Side-chain changes in a minibinder against a DUF4351 protein

The target is a DUF4351 domain-containing protein from a Myxococcales bacterium.

Target sequence: MLAETLGNILDERHEKGREEGLQEGEARGIAKGREEGREEGEARGIAKGREEGLLKGLQKGEARGIAKGRVEGALSSLLKLVEMKFGTIGEADKERLAQLDSDQVTRALSRILTANTLADIF

Starting binder sequence: SSPEFIVEFLNAFPTPEEMERYVADLPDGERALREARRAVANGTPVDVSDLPPDLQLRIQILAIMMRAEQ

Structure prediction before any mutation:
Amino acid sequence: MLAETLGNILDERHEKGREEGLQEGEARGIAKGREEGREEGEARGIAKGREEGLLKGLQKGEARGIAKGRVEGALSSLLKLVEMKFGTIGEADKERLAQLDSDQVTRALSRILTANTLADIF
Amino acid sequence: SSPEFIVEFLNAFPTPEEMERYVADLPDGERALREARRAVANGTPVDVSDLPPDLQLRIQILAIMMRAEQ
């Protein structure tokens, strides 16, 4: 079933968003900390910048992951309705559905209940 | 909004039977279910435009499920 395969992909994308945020925050914190510690103990500046970067990265990664999870959950619901209403769909349509962004998924959900054909939801 | 409502409704009830039981207990729920079953049997659009918007959305979703089971 399409929904089951896409559900696994969506879970993986949620996890990747959290990891990317953590990595970006750590890198920025290291760079900033080295600049700020230049006139005082260099080890202290590096540690402070690294800690601040990790905290910001965790916050960004968690927020990004939650937002992606909401979009992916909405896509999962859309796919359930598409399968129930229209049955098995072609590969081109599967690919088109998998690439929808947040606004497009929201629009498709607002249309699916009254749509007569799959094309009507895009 | 309708998109968020649809997602929440689908996630709250694991089976069509649980959805129907929930809807049946709502005000006008039994009438709404009767209208959905009639429309599905006749192959016609469901007409529940006189009902509250949330109940209309629930019935539209259930009609899709009922048609898929045929």

All structures and changes in binding described here are computed predictions, unconfirmed by measurement.

In the first trial, with E to D at binder position 4, predicted binding is stronger than for the starting design. Neither side chain, in the binder's first helix, holds a steady contact with the target. Aspartate keeps the charge on a shorter arm and the binder shifts, but the contacts do not explain the gain. The variant becomes the parent sequence, the best design so far and the basis for further changes.

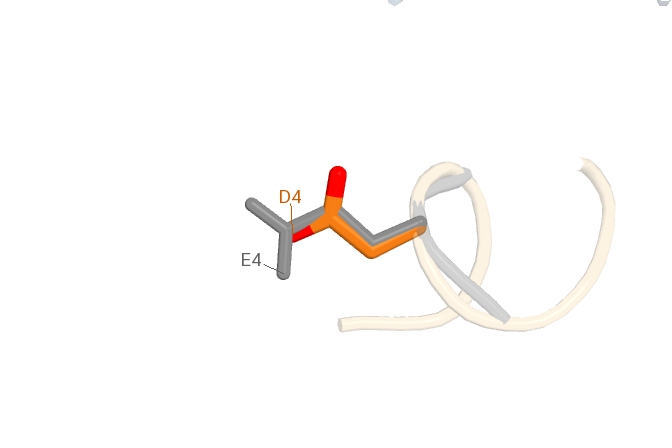
E to D at position 4, with no target residue near enough to draw; close-ups show old side chains in gray, new ones in orange and target residues in blue. Each close-up shows one of several predicted models, with close polar atoms joined by dashes; the text follows the consensus of the predictions, so the two can differ.

The variant with P to I at position 3 is predicted to be a much weaker binder than the parent sequence. Proline, near the start of the first helix, packs against target T106 and L109. Isoleucine also reaches S110, but the binder moves. Its N11 gains a hydrogen bond to target S77, while its I6 loses target L109 and its I61 loses target L113. The larger, branched side chain may displace useful packing nearby. Proline stays.

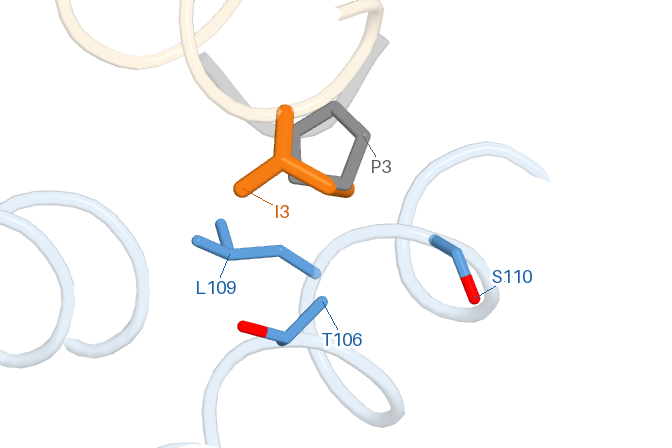
P to I at position 3 beside target T106, L109 and S110, with the old binder laid onto the new pose.

Applied together, V to Y at position 7, N to S at 11 and M to K at 65 strongly disfavor predicted binding. In the parent, V7 lies against target A74 and S77, N11 grazes S77, and M65, in the fourth helix, rests on target M84. The variant has no reliable placement on the target. Tyrosine may be too bulky and lysine too polar for these sites, but their effects cannot be separated. The changes are dropped.

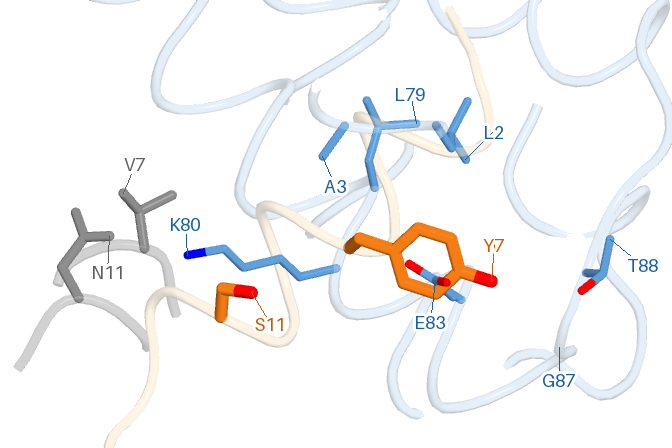
V to Y at 7 and N to S at 11, laid onto the parent's pose, with target residues including L79, K80 and E83.

The variant with L to F at position 57, I to Y at 61 and A to S at 68 is expected to bind far less strongly. Along the parent's fourth helix, L57 brushes target L113, I61 packs against it, and A68 meets target M84. No dependable complex emerges for the variant. Aromatic rings could crowd L113, and serine brings a hydroxyl to a nonpolar contact. The parent is retained.

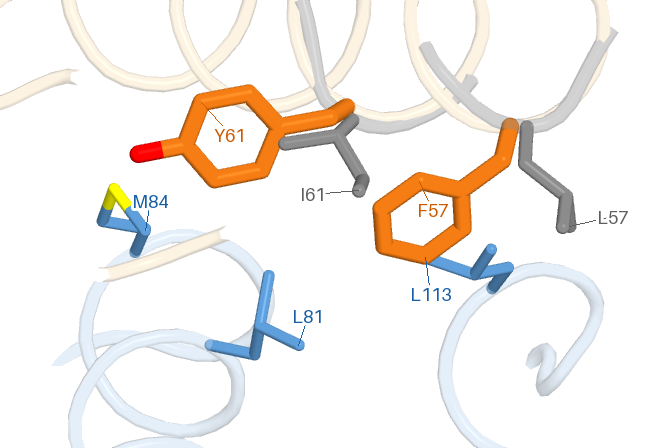
L to F at 57 and I to Y at 61, laid onto the parent's pose, with target L81, M84 and L113.

Judged against the parent sequence, S to I at position 2, P to R at 14 and A to L at 36 confer improved predicted binding. These sites, in the first helix, a loop and the third helix respectively, have no steady target contact before or after. The binder nevertheless resettles, bringing its L10 against target K80 and its I64 against target L81, while its N11 hydrogen-bonds to target S77. The benefit appears indirect and cannot be assigned to one change. All three are carried forward.

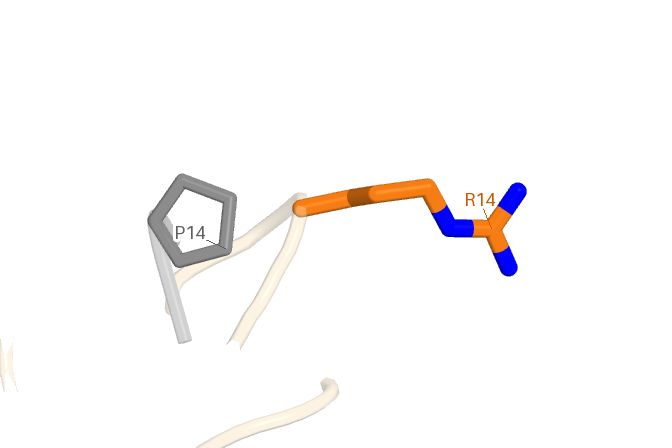
P to R at position 14, with the old binder laid onto the new pose and no target residue near enough to draw.

The next trial evaluates F to L at position 13 with L to A at 57, which greatly hurt predicted binding. Loop position 13 makes no steady target contact in either form, and alanine at 57 only grazes target L113, as leucine did. The pose shifts, and binder L10 leaves target K80. Both side chains shrink, perhaps loosening the binder's own packing, though the contacts say little about so large a loss. Neither change is kept.

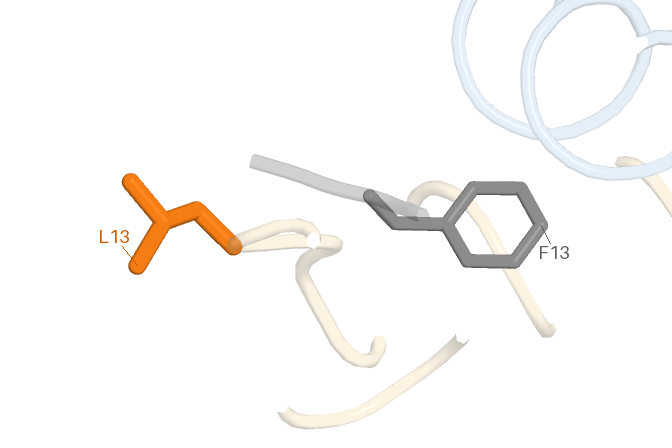
F to L at position 13, with the old binder laid onto the new pose and no target residue near enough to draw.

With Q to N at position 60, I to V at 61 and I to D at 64, modelled binding is far weaker than for the parent sequence. All three original residues pack against target L113, and I64 also meets L81, M84 and K85. The variant cannot be placed with confidence. Shorter side chains may fall short of L113, and burying aspartate among nonpolar groups should be costly even with a lysine nearby. The set is discarded.

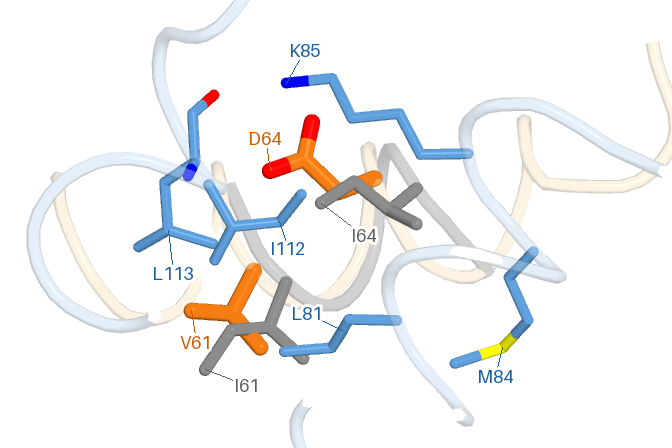
I to D at 64 and I to V at 61, laid onto the parent's pose, with target L81, M84, K85, I112 and L113.

The variant with L to Q at position 10, I to N at 64 and A to P at 68 is computed to be a much weaker binder. The parent's L10 lies against target S77, K80 and L81, while I64 and A68 share target M84. The variant's position is uncertain. Polar amides replace the hydrocarbon covering L81, and proline may disturb the fourth helix, so several causes are plausible. The parent stands.

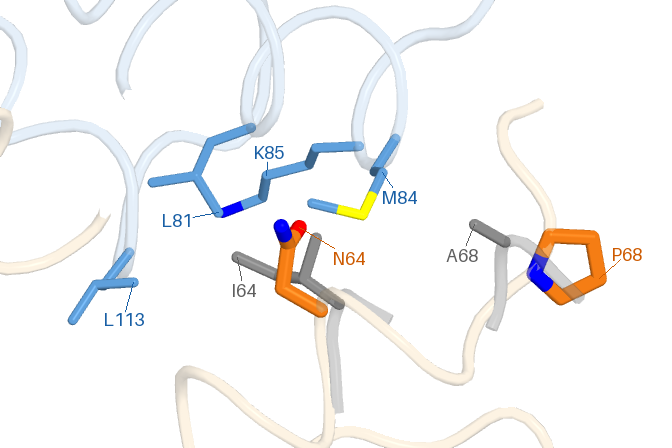
I to N at 64 and A to P at 68, laid onto the parent's pose, with target L81, M84, K85 and L113.

Applied to the parent sequence, E to D at position 8, F to Y at 9 and A to L at 12 heavily disfavor computed binding. Binder E8 touches target L6, outside the main site, whereas none of the new first-helix residues has a steady target contact. As the pose shifts, binder L10 loses target K80, N11 loses its hydrogen bond to target S77, and I61 loses target L113. These changes seem to unsettle contacts made by other residues, and they are set aside.

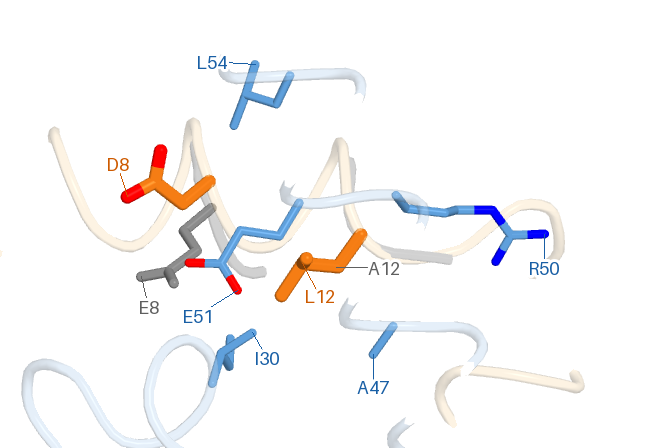
A to L at 12 and E to D at 8, with the old binder laid onto the new pose and target I30, A47, R50, E51 and L54 drawn.

The variant with A to Y at position 12, L to Y at 57 and I to E at 64 is predicted to bind much less strongly. A12 has no steady target contact and L57 only skims target L113, but I64 sits in the patch around target L81, M84 and L113. No convincing pose is found. Charge at 64 is again a likely cause, although the tyrosines may contribute. The parent is unchanged.

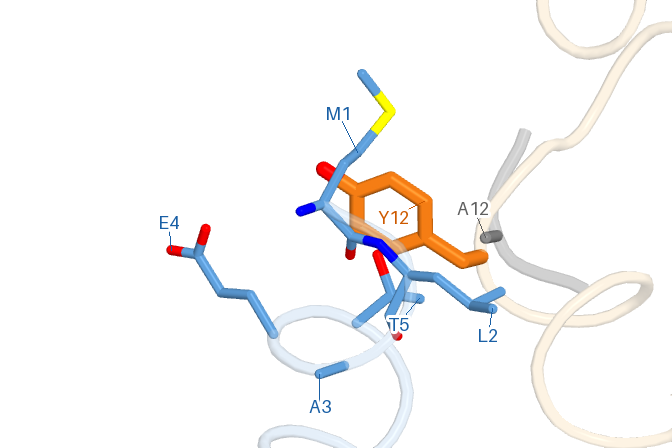
A to Y at position 12, laid onto the parent's pose, with target M1, L2, A3, E4 and T5.

Judged against the parent sequence, P to A at position 3 and L to V at 57 confer better modelled binding. Alanine keeps proline's contacts with target T106 and L109, and valine packs against target L113, which leucine hardly reached. Binder I2 gains target S110, although binder I61 loses L113. Compact nonpolar side chains may let the helices seat more closely here. The pair is carried forward, with neither change tested alone.

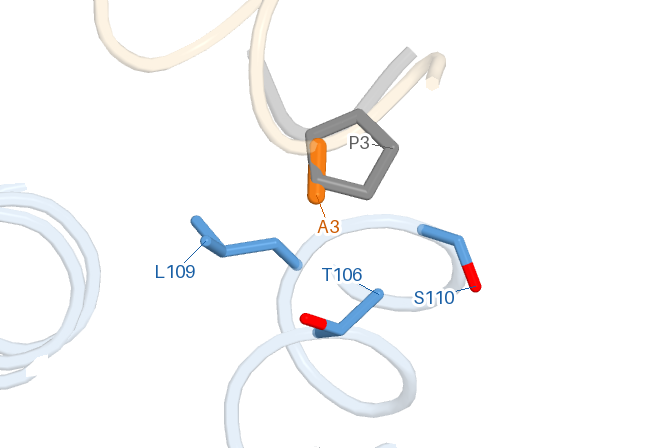
P to A at position 3, with target T106, L109 and S110.

Evaluated together, A to L at position 3 and V to E at 57 severely hurt predicted binding. The parent's contacts, A3 with target T106 and L109 and V57 with target L113, give way to an uncertain pose. Leucine adds bulk where isoleucine fared poorly, and glutamate offers a charge to a hydrocarbon partner. Both changes are rejected.

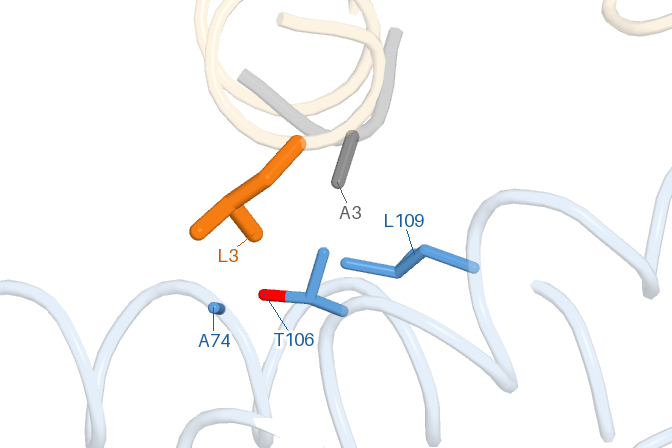
A to L at position 3, laid onto the parent's pose, with target A74, T106 and L109.

With L to S at position 10, predicted binding is weaker than for the parent sequence. Leucine packs against target S77 and L81, whereas serine only brushes K80 and L81. In the shifted pose, binder V7 gains target L109 and I61 regains L113, but I64 loses L81. This isolated change suggests that covering L81 with a large nonpolar side chain matters more than the contacts gained. Leucine stays.

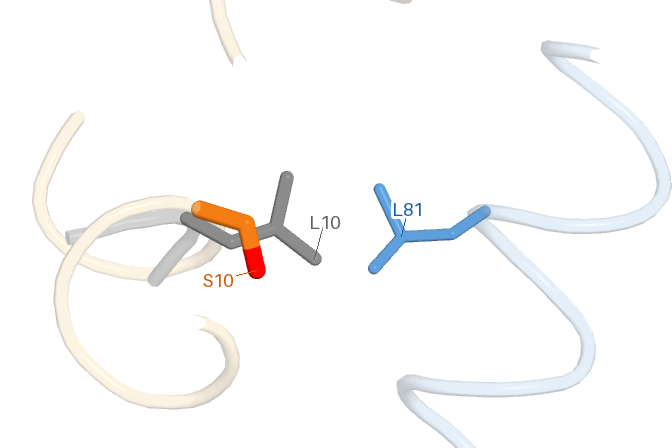
L to S at position 10 beside target L81, with the old binder laid onto the new pose.

The variant with L to S at position 10 and Q to I at 60 is expected to be a far weaker binder. L10 normally covers target S77 and L81, and Q60 lies against target L113, but the variant has no trustworthy pose. Since serine alone costs less, isoleucine appears to add to the damage, at least in this combination. Its branched shape may fit beside L113 less well than flexible glutamine. The pair is dropped.

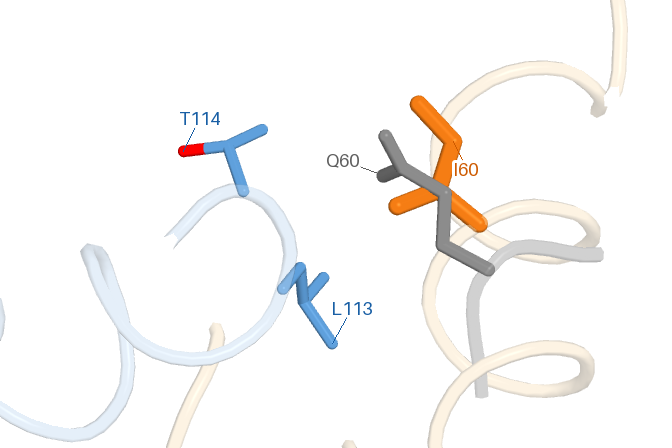
Q to I at position 60, laid onto the parent's pose, with target L113 and T114.

Applied to the parent sequence, L to T at position 10 and A to I at 68 sharply disfavor modelled binding. Threonine touches target K80 in place of leucine's S77 and L81, while isoleucine keeps alanine's contact with target M84. The binder moves, and its V57 leaves target L113. Poorer cover of L81 is again a plausible cause, and bulk at 68 may add to it. Neither change is adopted.

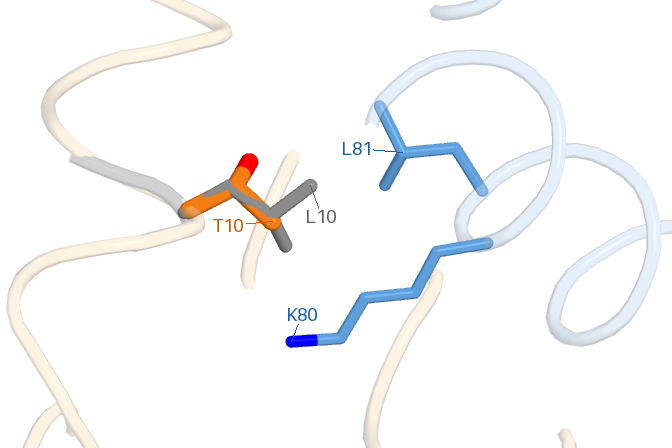
L to T at position 10 with target K80 and L81, the old binder laid onto the new pose.

The variant with I to V at position 6 and I to E at 64 is computed to bind far less strongly. The parent's I6 spans target L109 and L113, and its I64 meets target L81, M84, K85 and L113. No reliable complex is obtained. Valine trims a nonpolar contact, and glutamate probably suits the nonpolar patch poorly, although position 64 is never changed alone. Both isoleucines are retained.

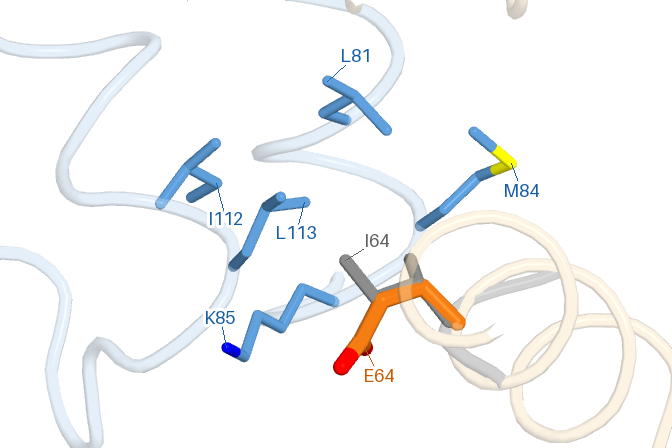
I to E at position 64, laid onto the parent's pose, with target L81, M84, K85, I112 and L113.

Judged against the parent sequence, D to E at position 4 confers essentially no change in predicted binding. Aspartate by now forms a salt bridge with target R70, while glutamate, in a shifted pose, scarcely touches it. The bridge therefore seems dispensable, and the advantage of aspartate in the first trial apparently depends on the surrounding sequence. Aspartate is kept.

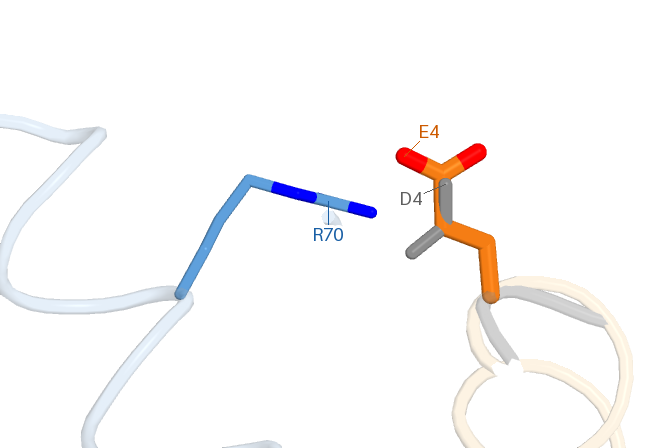
D to E at position 4, with target R70.

Evaluated as a set, A to V at position 3, V to A at 57 and A to M at 68 greatly hurt computed binding. The parent uses these residues against target T106 and L109, target L113 and target M84, respectively. The variant's placement is unresolved. Added bulk at 3 and 68 and reduced reach at 57 could each spoil the fit, even though all remain nonpolar. The set is not kept.

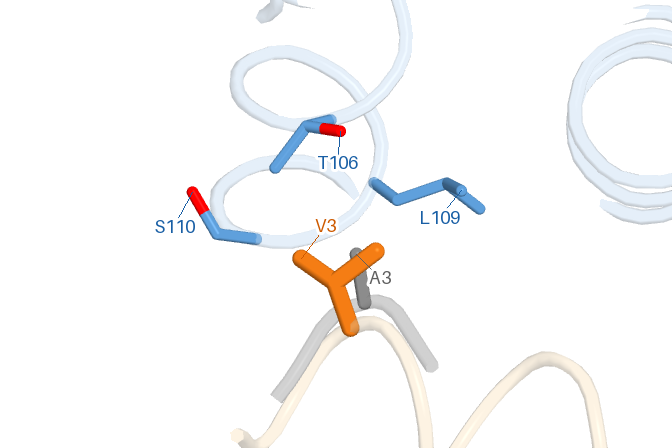
A to V at position 3, laid onto the parent's pose, with target T106, L109 and S110.

The best design overall carries S to I at position 2, P to A at 3, E to D at 4, P to R at 14, A to L at 36 and L to V at 57. It is predicted to bind far better than the starting design, with a confidently modelled interface.

Final binder sequence: SIADFIVEFLNAFRTPEEMERYVADLPDGERALRELRRAVANGTPVDVSDLPPDLQVRIQILAIMMRAEQ

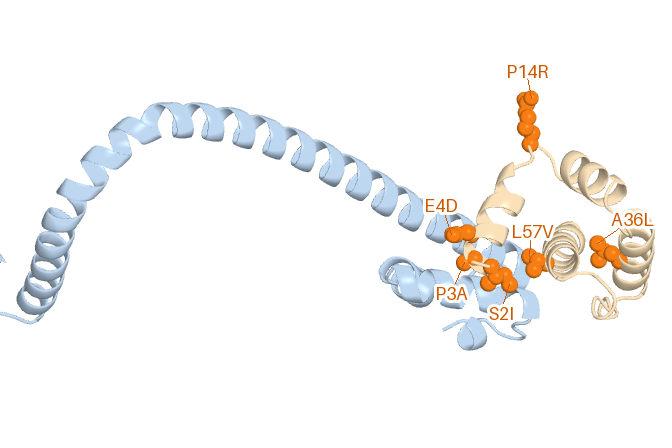
The final complex, with the target in pale blue, the binder in pale orange and side chains that differ from the start as orange spheres.

The predictions favor a binder that covers the target's helical surface around L81, M84, L109 and L113 with well-fitted nonpolar side chains. In the binder's first helix, that means a small residue at 3 against target T106 and L109, isoleucine at 6 against L109 and L113, valine at 7 against A74 and S77, and leucine at 10 over L81. In the fourth helix, it means V57 and Q60 beside target L113, isoleucine at 64 among L81, M84, K85 and L113, and M65 and a small A68 against M84. Binder N11 adds a hydrogen bond to target S77, while the salt bridge from binder D4 to target R70 appears optional.

The predictions argue most directly against isoleucine at 3 and serine at 10. Evidence from combined changes also discourages other bulky residues at 3, polar or charged residues at 10 and 64, rings or charge at 57, and larger residues at 7 and 68. Positions without target contacts also deserve care, since changing them can move the whole binder and alter its predicted binding.